# Mutations in a nanobody against a Bradyrhizobium DUF4760 protein

Target, a DUF4760 domain-containing protein from Bradyrhizobium: MAVDFGNVPQWITVGIAAMAGWLAYTSLQSQRVIARRRAAFDMFLKTETDEKMLTAFDKFHAGIQAMRKASSVEAFCISEDKETREHYFCIRKYLNIHELIAVGLREEVLDADVVYFYWGDTLTNHYSDAKPVLDFLAKREKNKYTYADLHELNAKWVARKAKATG

Starting nanobody (numbered sequentially along the chain): EVQLVESGGGLVKPGGSLRLSCAASGFTFSILKMAWFRQAPGKEREFVSAIFPNGETIYADSVKGRFTISRDNAKNSLYLQMNSLRAEDTAVYYCAALVDRYDEPPRLYWGQGTLVTVSS

Predicted complex (target, then binder):
Amino acid sequence: MAVDFGNVPQWITVGIAAMAGWLAYTSLQSQRVIARRRAAFDMFLKTETDEKMLTAFDKFHAGIQAMRKASSVEAFCISEDKETREHYFCIRKYLNIHELIAVGLREEVLDADVVYFYWGDTLTNHYSDAKPVLDFLAKREKNKYTYADLHELNAKWVARKAKATG
Amino acid sequence: EVQLVESGGGLVKPGGSLRLSCAASGFTFSILKMAWFRQAPGKEREFVSAIFPNGETIYADSVKGRFTISRDNAKNSLYLQMNSLRAEDTAVYYCAALVDRYDEPPRLYWGQGTLVTVSS
């Protein structure tokens, strides 16, 4: 084998390039995973210490109780009574927060496994509680994109839980 | 209040194995979601693995196939079997428990950590 000091053999150059590409690929994938897990971890630390999130949680539950006492879901959702409207809007605000989480998962800004570990039960339980409101909105809207990501995420996580339980 | 105490850390050579334990108290262990996190020197804490009450497990890609999480509800204990250890696995490993009540946001409790050093 002759060595060309002025022209490195092509098989050596290809080998170095492949190794460098593999190292760059593995480093980039690790950084993406770390960033998504960090974002999910930071989000959950915020939910434990954020008084606004604690208040949103409490107001959601109060809103669900008010909905259950109403004569119908429609009467609740379209009521012009000041107190009832406030309850309805608290439910909507809470649902909007969860739609943003679902979008974050779809856009891969948040790590799905970490979010599921922390929020998987909370999301599916509260989705179930709010389902009458969600069904009302879906029926009245000609556009089925309202809460589309939340609907999809809930279905995915319900199936995931059922599969794990066996 | 949930209390968590890790043990089993130590010095191990690359390719070796180590088993971490976490003793939990102060809550009904069987309904807790349990996890391991780790923090390497100068880095932020990162997720390693989780195990749910229903037995489902989750692993970070970096440890999948090498680490196995398990739990023993009779002993209120969480375990992490770490095989094929690498230098990059060197970190303080933290046990974590998620308390998830229906009417309150989930709350995460931490142990004090146990050091794992992988070195020649």

All structures and binding outcomes here were computed, and none was measured in an experiment.

1. P106L, in CDR3, was predicted to impair binding. The proline lay against target Y118 and W119, with a backbone hydrogen bond to Y118, whereas leucine kept only the W119 contact. The rigid ring may have shaped the loop to fit these aromatic residues.

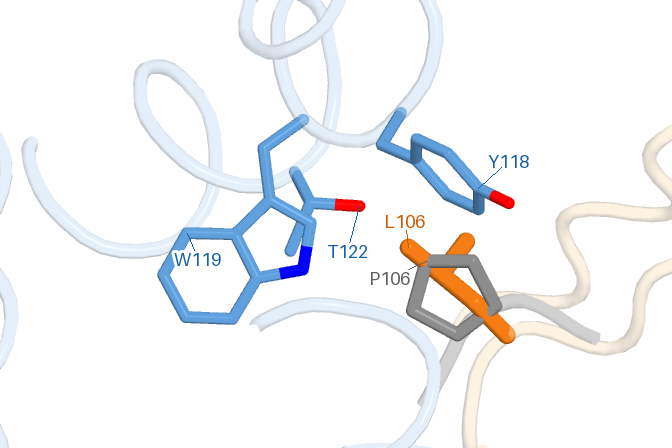
P106L near target Y118, W119 and T122, with the old side chain in gray, the new one in orange and target residues in blue. The close-ups each come from a single predicted structure, whose polar contacts are dashed; a bond that most other predictions lack is treated as absent in the text.

2. Y102G, in CDR3, made no appreciable difference to predicted binding and was not kept. Removing the tyrosine cost a contact with target N125 and a hydrogen bond to target D129. The glycine backbone bonded to target H61 instead, which may have compensated.

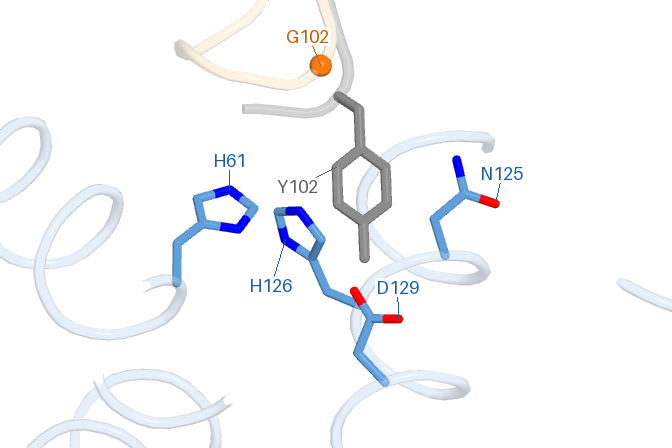
Y102G with target H61, N125, H126 and D129.

3. The CDR1 mutation K33R was computed to be unfavorable. Both residues lay against target F117 and hydrogen-bonded to its backbone, but only lysine formed a salt bridge with target D121. A new hydrogen bond from binder D100 to target T122 did not make up the difference. The geometry of the charged group probably mattered here.

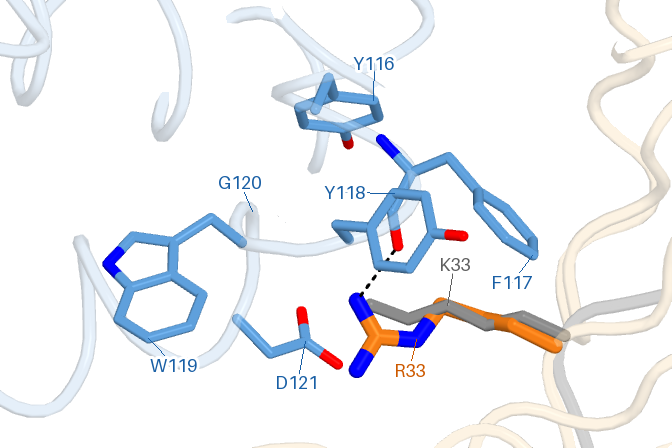
K33R beside the target stretch from Y116 to D121.

4. With I58E in CDR2 and L108K in CDR3, the modelled interface deteriorated sharply. In the parent sequence, I58 touched target D113, while L108 met target F117 and made a backbone hydrogen bond to target E48. The mutant could not be placed reliably on the target. An acid beside D113 or a charge against F117 could each have been costly, but the two were not separated.

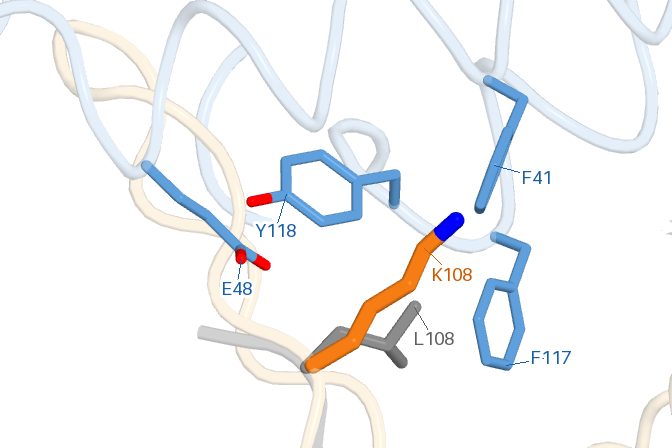
L108K overlaid on the parent's pose, with target F41, E48, F117 and Y118.

5. The predicted effect of E56Y, in CDR2, was negative. Glutamate had formed a salt bridge with target R160 and touched target A164. Tyrosine contacted both, hydrogen-bonded to R160 and reached target Y116, while binder D100 gained a hydrogen bond to target T122. The charge pair was apparently worth more than the added packing.

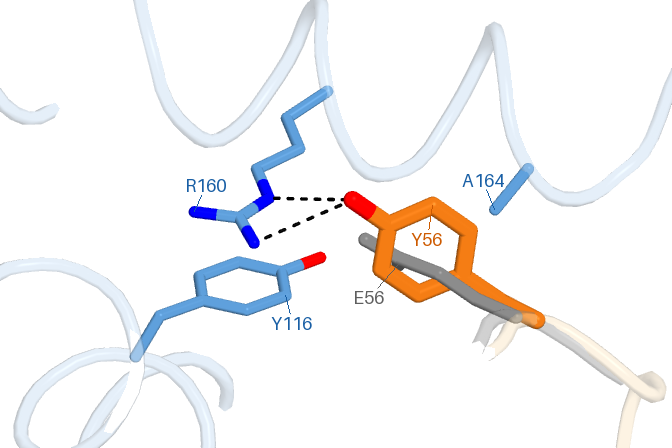
E56Y with target Y116, R160 and A164.

6. F52I in CDR2 and D103N in CDR3 were together computed to be neutral, and neither was kept. F52 had rested against target Y116 and F117, whereas isoleucine only grazed F117. Binder E56 gained a hydrogen bond to Y116 and packing against target R160, possibly offsetting that loss. Binder residue 103 stayed at the fringe of target F57 and H61.

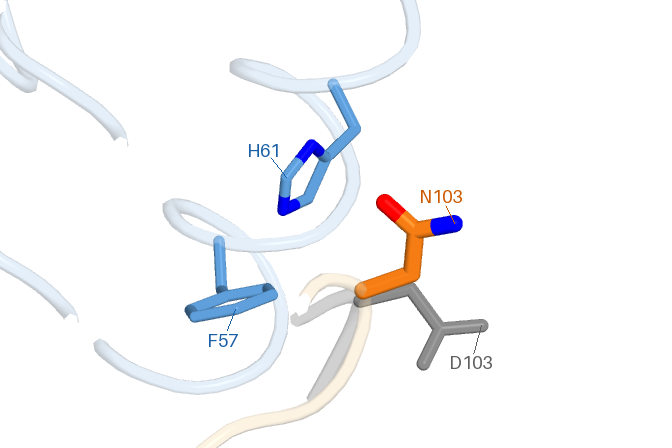
D103N beside target F57 and H61.

7. The mutant combining K33M in CDR1 with P105Y in CDR3 was expected to be a far weaker binder. Its position on the target was too uncertain to show new contacts. Methionine could not replace the lysine's salt bridge with target D121, and tyrosine may have fitted poorly where proline met target L54 and F57. Either mutation could have been responsible.

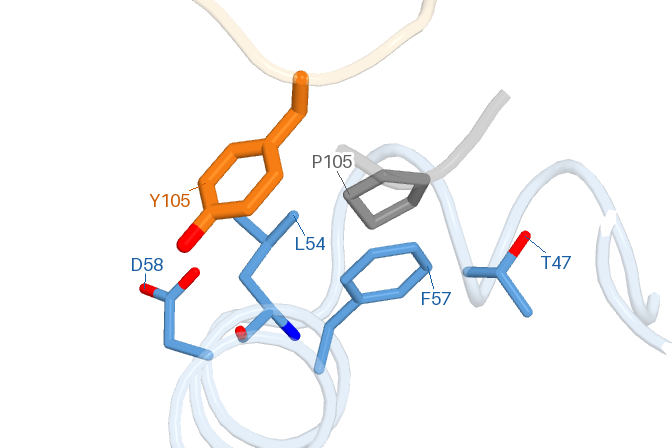
P105Y overlaid on the parent's pose, with target T47, L54, F57 and D58.

8. N54Y in CDR2 together with D100V in CDR3 was predicted to improve binding. Asparagine had hardly reached target K161, A164 and T165, but tyrosine settled against them and hydrogen-bonded to target Y116. Valine removed a negative charge close to target D121 and only brushed that residue and target T122. Binder R107 also came against target E48. Better packing and less repulsion were both plausible causes, and both mutations entered the parent sequence.

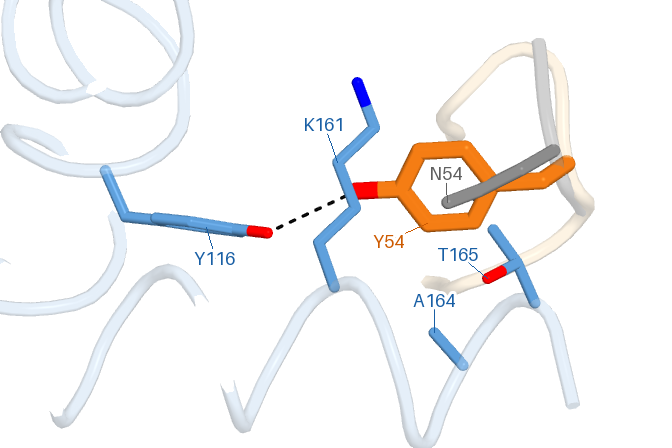
N54Y with target Y116, K161, A164 and T165.

9. The modelled interface improved with E104K, in CDR3. Either side chain only skimmed target F57, so the direct contacts did not explain the gain. Elsewhere, binder P105 gained a contact with target W119, and binder R45 lost one with target F41. The mutation was carried forward.

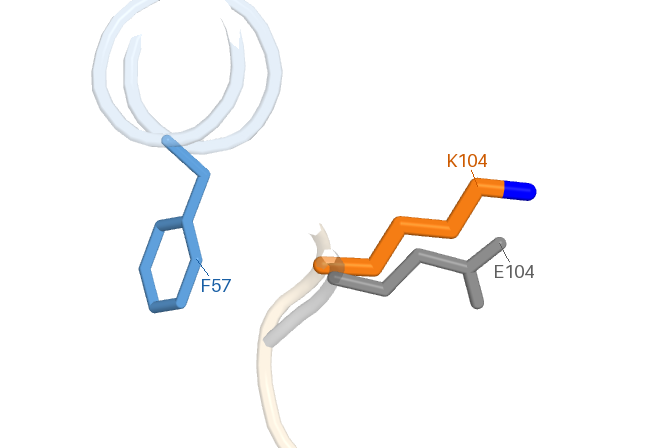
E104K beside target F57.

10. D103W, in CDR3, was computed to be favorable. In this parent sequence, aspartate touched and hydrogen-bonded to target H61. Tryptophan preserved both interactions and extended to target F60 and H126, suggesting that its large ring covered an aromatic patch beyond the aspartate's reach. Binder R107 gained a salt bridge with target E48, while binder P105 lost its contact with target W119. W103 joined the parent sequence.

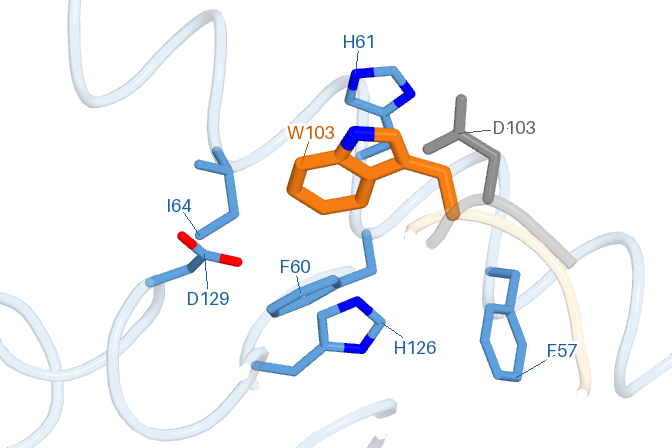
D103W among target F57, F60, H61, I64, H126 and D129.

11. For K33M in CDR1 with K104M in CDR3, the predicted effect was strongly negative. No dependable binding arrangement emerged. K104 had made only glancing contact with target F57, whereas K33 engaged target F117 and D121. This made the loss of K33 the likelier cause, in keeping with mutants 3 and 7, although K33M was never tested alone.

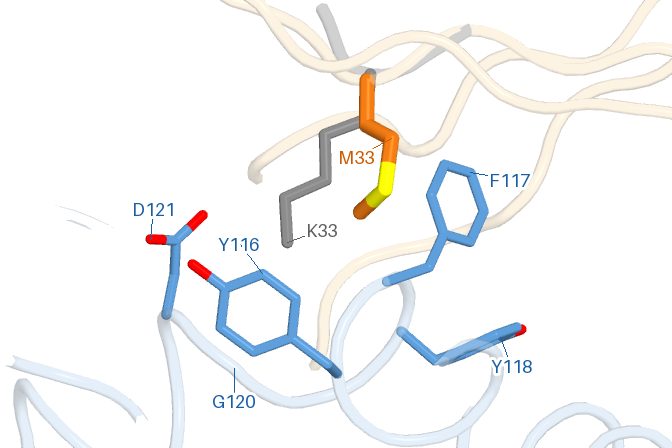
K33M overlaid on the parent's pose, with target Y116, F117, Y118, G120 and D121.

12. I58F, in CDR2, left predicted binding about the same and was not adopted. Phenylalanine retained the contact with target D113 and added target V114 and F117, while binder F47 reached target R37. The site seemed to have room for a larger hydrophobic group without benefiting from it.

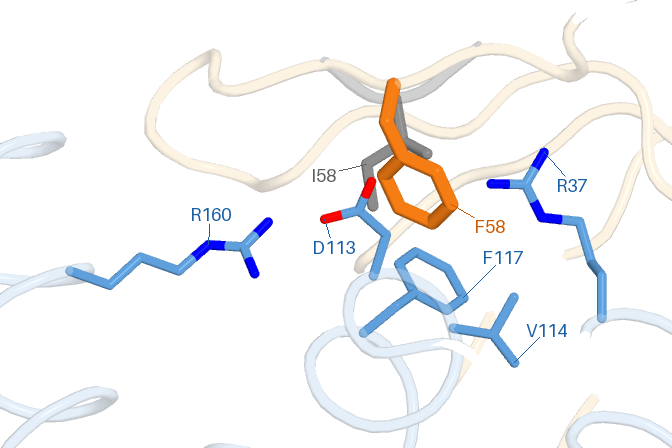
I58F with target R37, D113, V114, F117 and R160.

13. The CDR3 mutant K104F was expected to bind about as well as the parent sequence, which kept its lysine. Like glutamate and lysine before it, phenylalanine scarcely met target F57. A positive charge thus seemed unnecessary, and the gain in mutant 9 may have come from removing the acid.

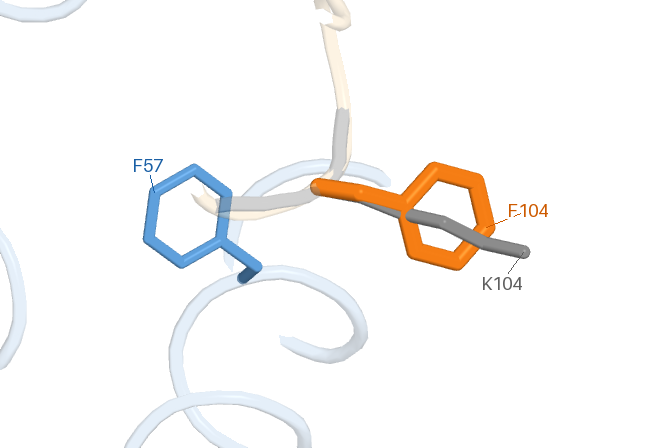
K104F beside target F57.

14. W103D and P106N, both in CDR3, were predicted to impair binding severely. Aspartate gave up the tryptophan's aromatic contacts, staying only marginally in touch with target H61. Asparagine traded the proline's contact with target W119 for hydrogen bonds to target T122 and the backbone of target Y118. Packing was also lost between binder Y102 and target H126, and between binder P105 and target T47, suggesting that the pair disturbed the loop more widely.

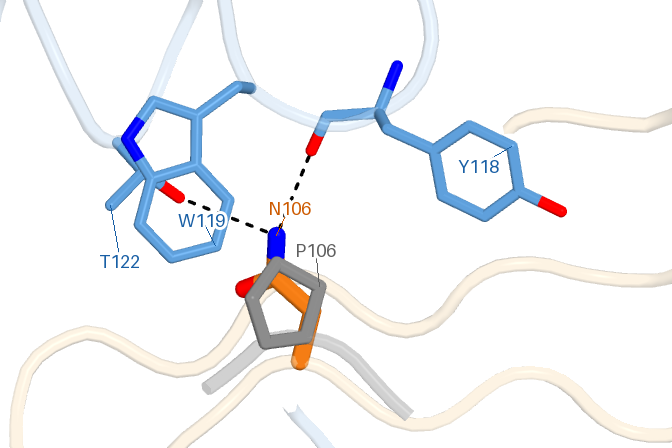
P106N with target Y118, W119 and T122.

15. The double reversion Y54N and W103D, in CDR2 and CDR3, was computed to be unfavorable. Asparagine lost the hydrogen bond to target Y116 and most of the contact with target K161, A164 and T165. Aspartate merely skirted target F57, D58 and H61. Binder P105 regained target W119, but binder E44 came near the like-charged target D42. The short polar side chains probably covered too little surface, though their separate shares were unknown.

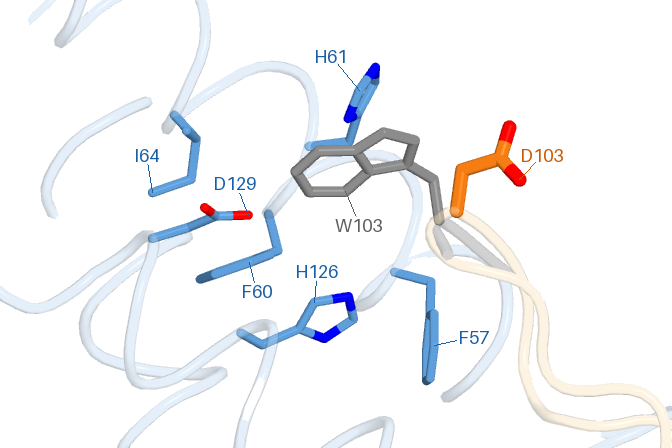
W103D among target F57, F60, H61, I64, H126 and D129.

16. Combining F52K in CDR2 with Y102L in CDR3 made the modelled interface deteriorate greatly. Lysine touched and hydrogen-bonded to target Y116 but lost target F117. Leucine kept a backbone hydrogen bond to target H126, without the tyrosine's packing along target N125, H126 and D129 or its bond to D129. Binder Y54 also lost target K161 and A164, and binder E44 again approached target D42. New contacts with target R37 and I64 did not compensate. Both positions had tolerated substitution in mutants 2 and 6, so the cause may have lain in these particular side chains, their combination or the changed parent sequence.

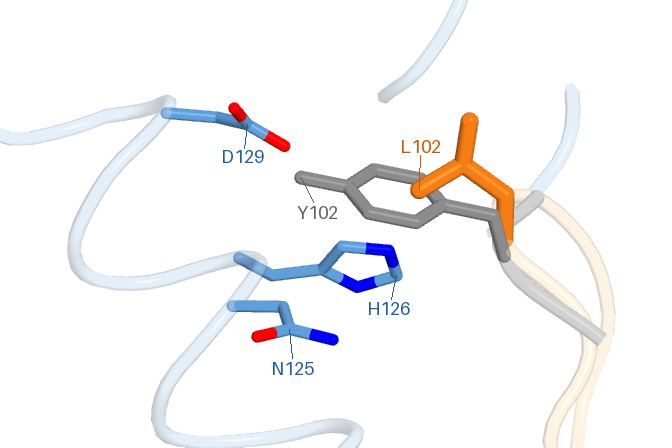
Y102L with target N125, H126 and D129.

17. W103T, in CDR3, was expected to give a weaker binder. Threonine still touched target H61 but lost the hydrogen bond to it and the contacts with target F60 and H126. Together with the aspartate results, this suggested that a small polar residue could not span the patch.

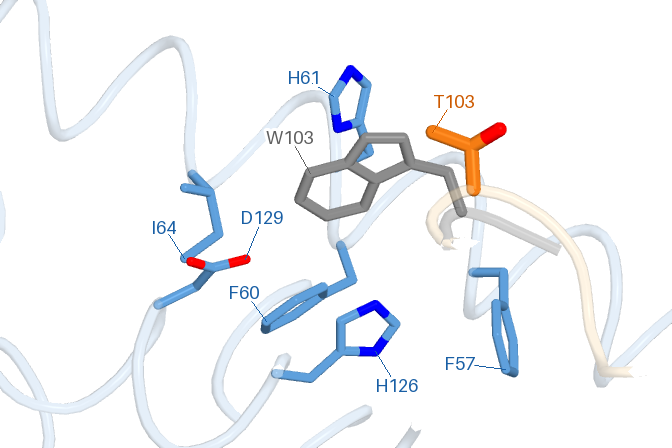
W103T among target F57, F60, H61, I64, H126 and D129.

The best design was mutant 10, carrying N54Y, D100V, D103W and E104K. It was predicted to bind far better than the starting nanobody, and its interface was modelled with confidence.

Final sequence: EVQLVESGGGLVKPGGSLRLSCAASGFTFSILKMAWFRQAPGKEREFVSAIFPYGETIYADSVKGRFTISRDNAKNSLYLQMNSLRAEDTAVYYCAALVVRYWKPPRLYWGQGTLVTVSS

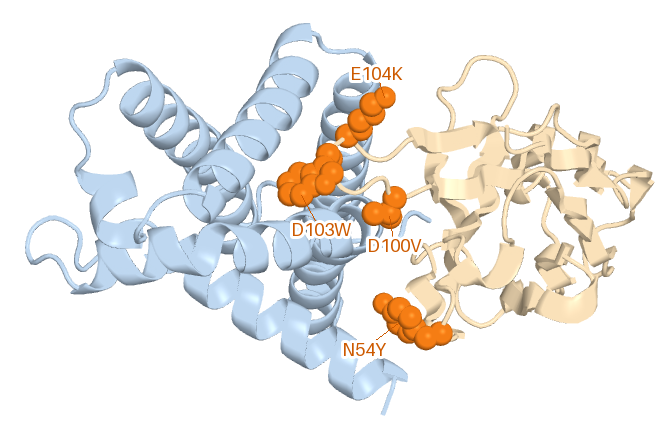
The final complex, with the target in pale blue, the binder in pale orange and the side chains changed from the start as orange spheres.

Overall, the predictions favored a binder that covered the aromatic residues on the target's helices and paired with the charges around them. Binder A35, A50, F52, L98 and L108 gave nonpolar cover to target Y116 through Y118, and binder P105 and P106 fitted against target F57 and W119. Lysine at binder position 33 and glutamate at 56 were preferred, making salt bridges with target D121 and R160. Binder F37, E44 and R107 also engaged the target but were never varied.

Tryptophan at binder position 103, against target F60, H61 and H126, was the best-supported predicted gain. Tyrosine at 54 and valine at 100 were favored as a pair. Position 104 accepted lysine or phenylalanine, and position 58 isoleucine or phenylalanine. The predictions argued against replacing K33, E56 or P106, shrinking W103, or leaving glutamate at 104. Less certainly, since the evidence came from double mutants, they also disfavored an acid beside target D121 and new charges at binder positions 52, 58 and 108.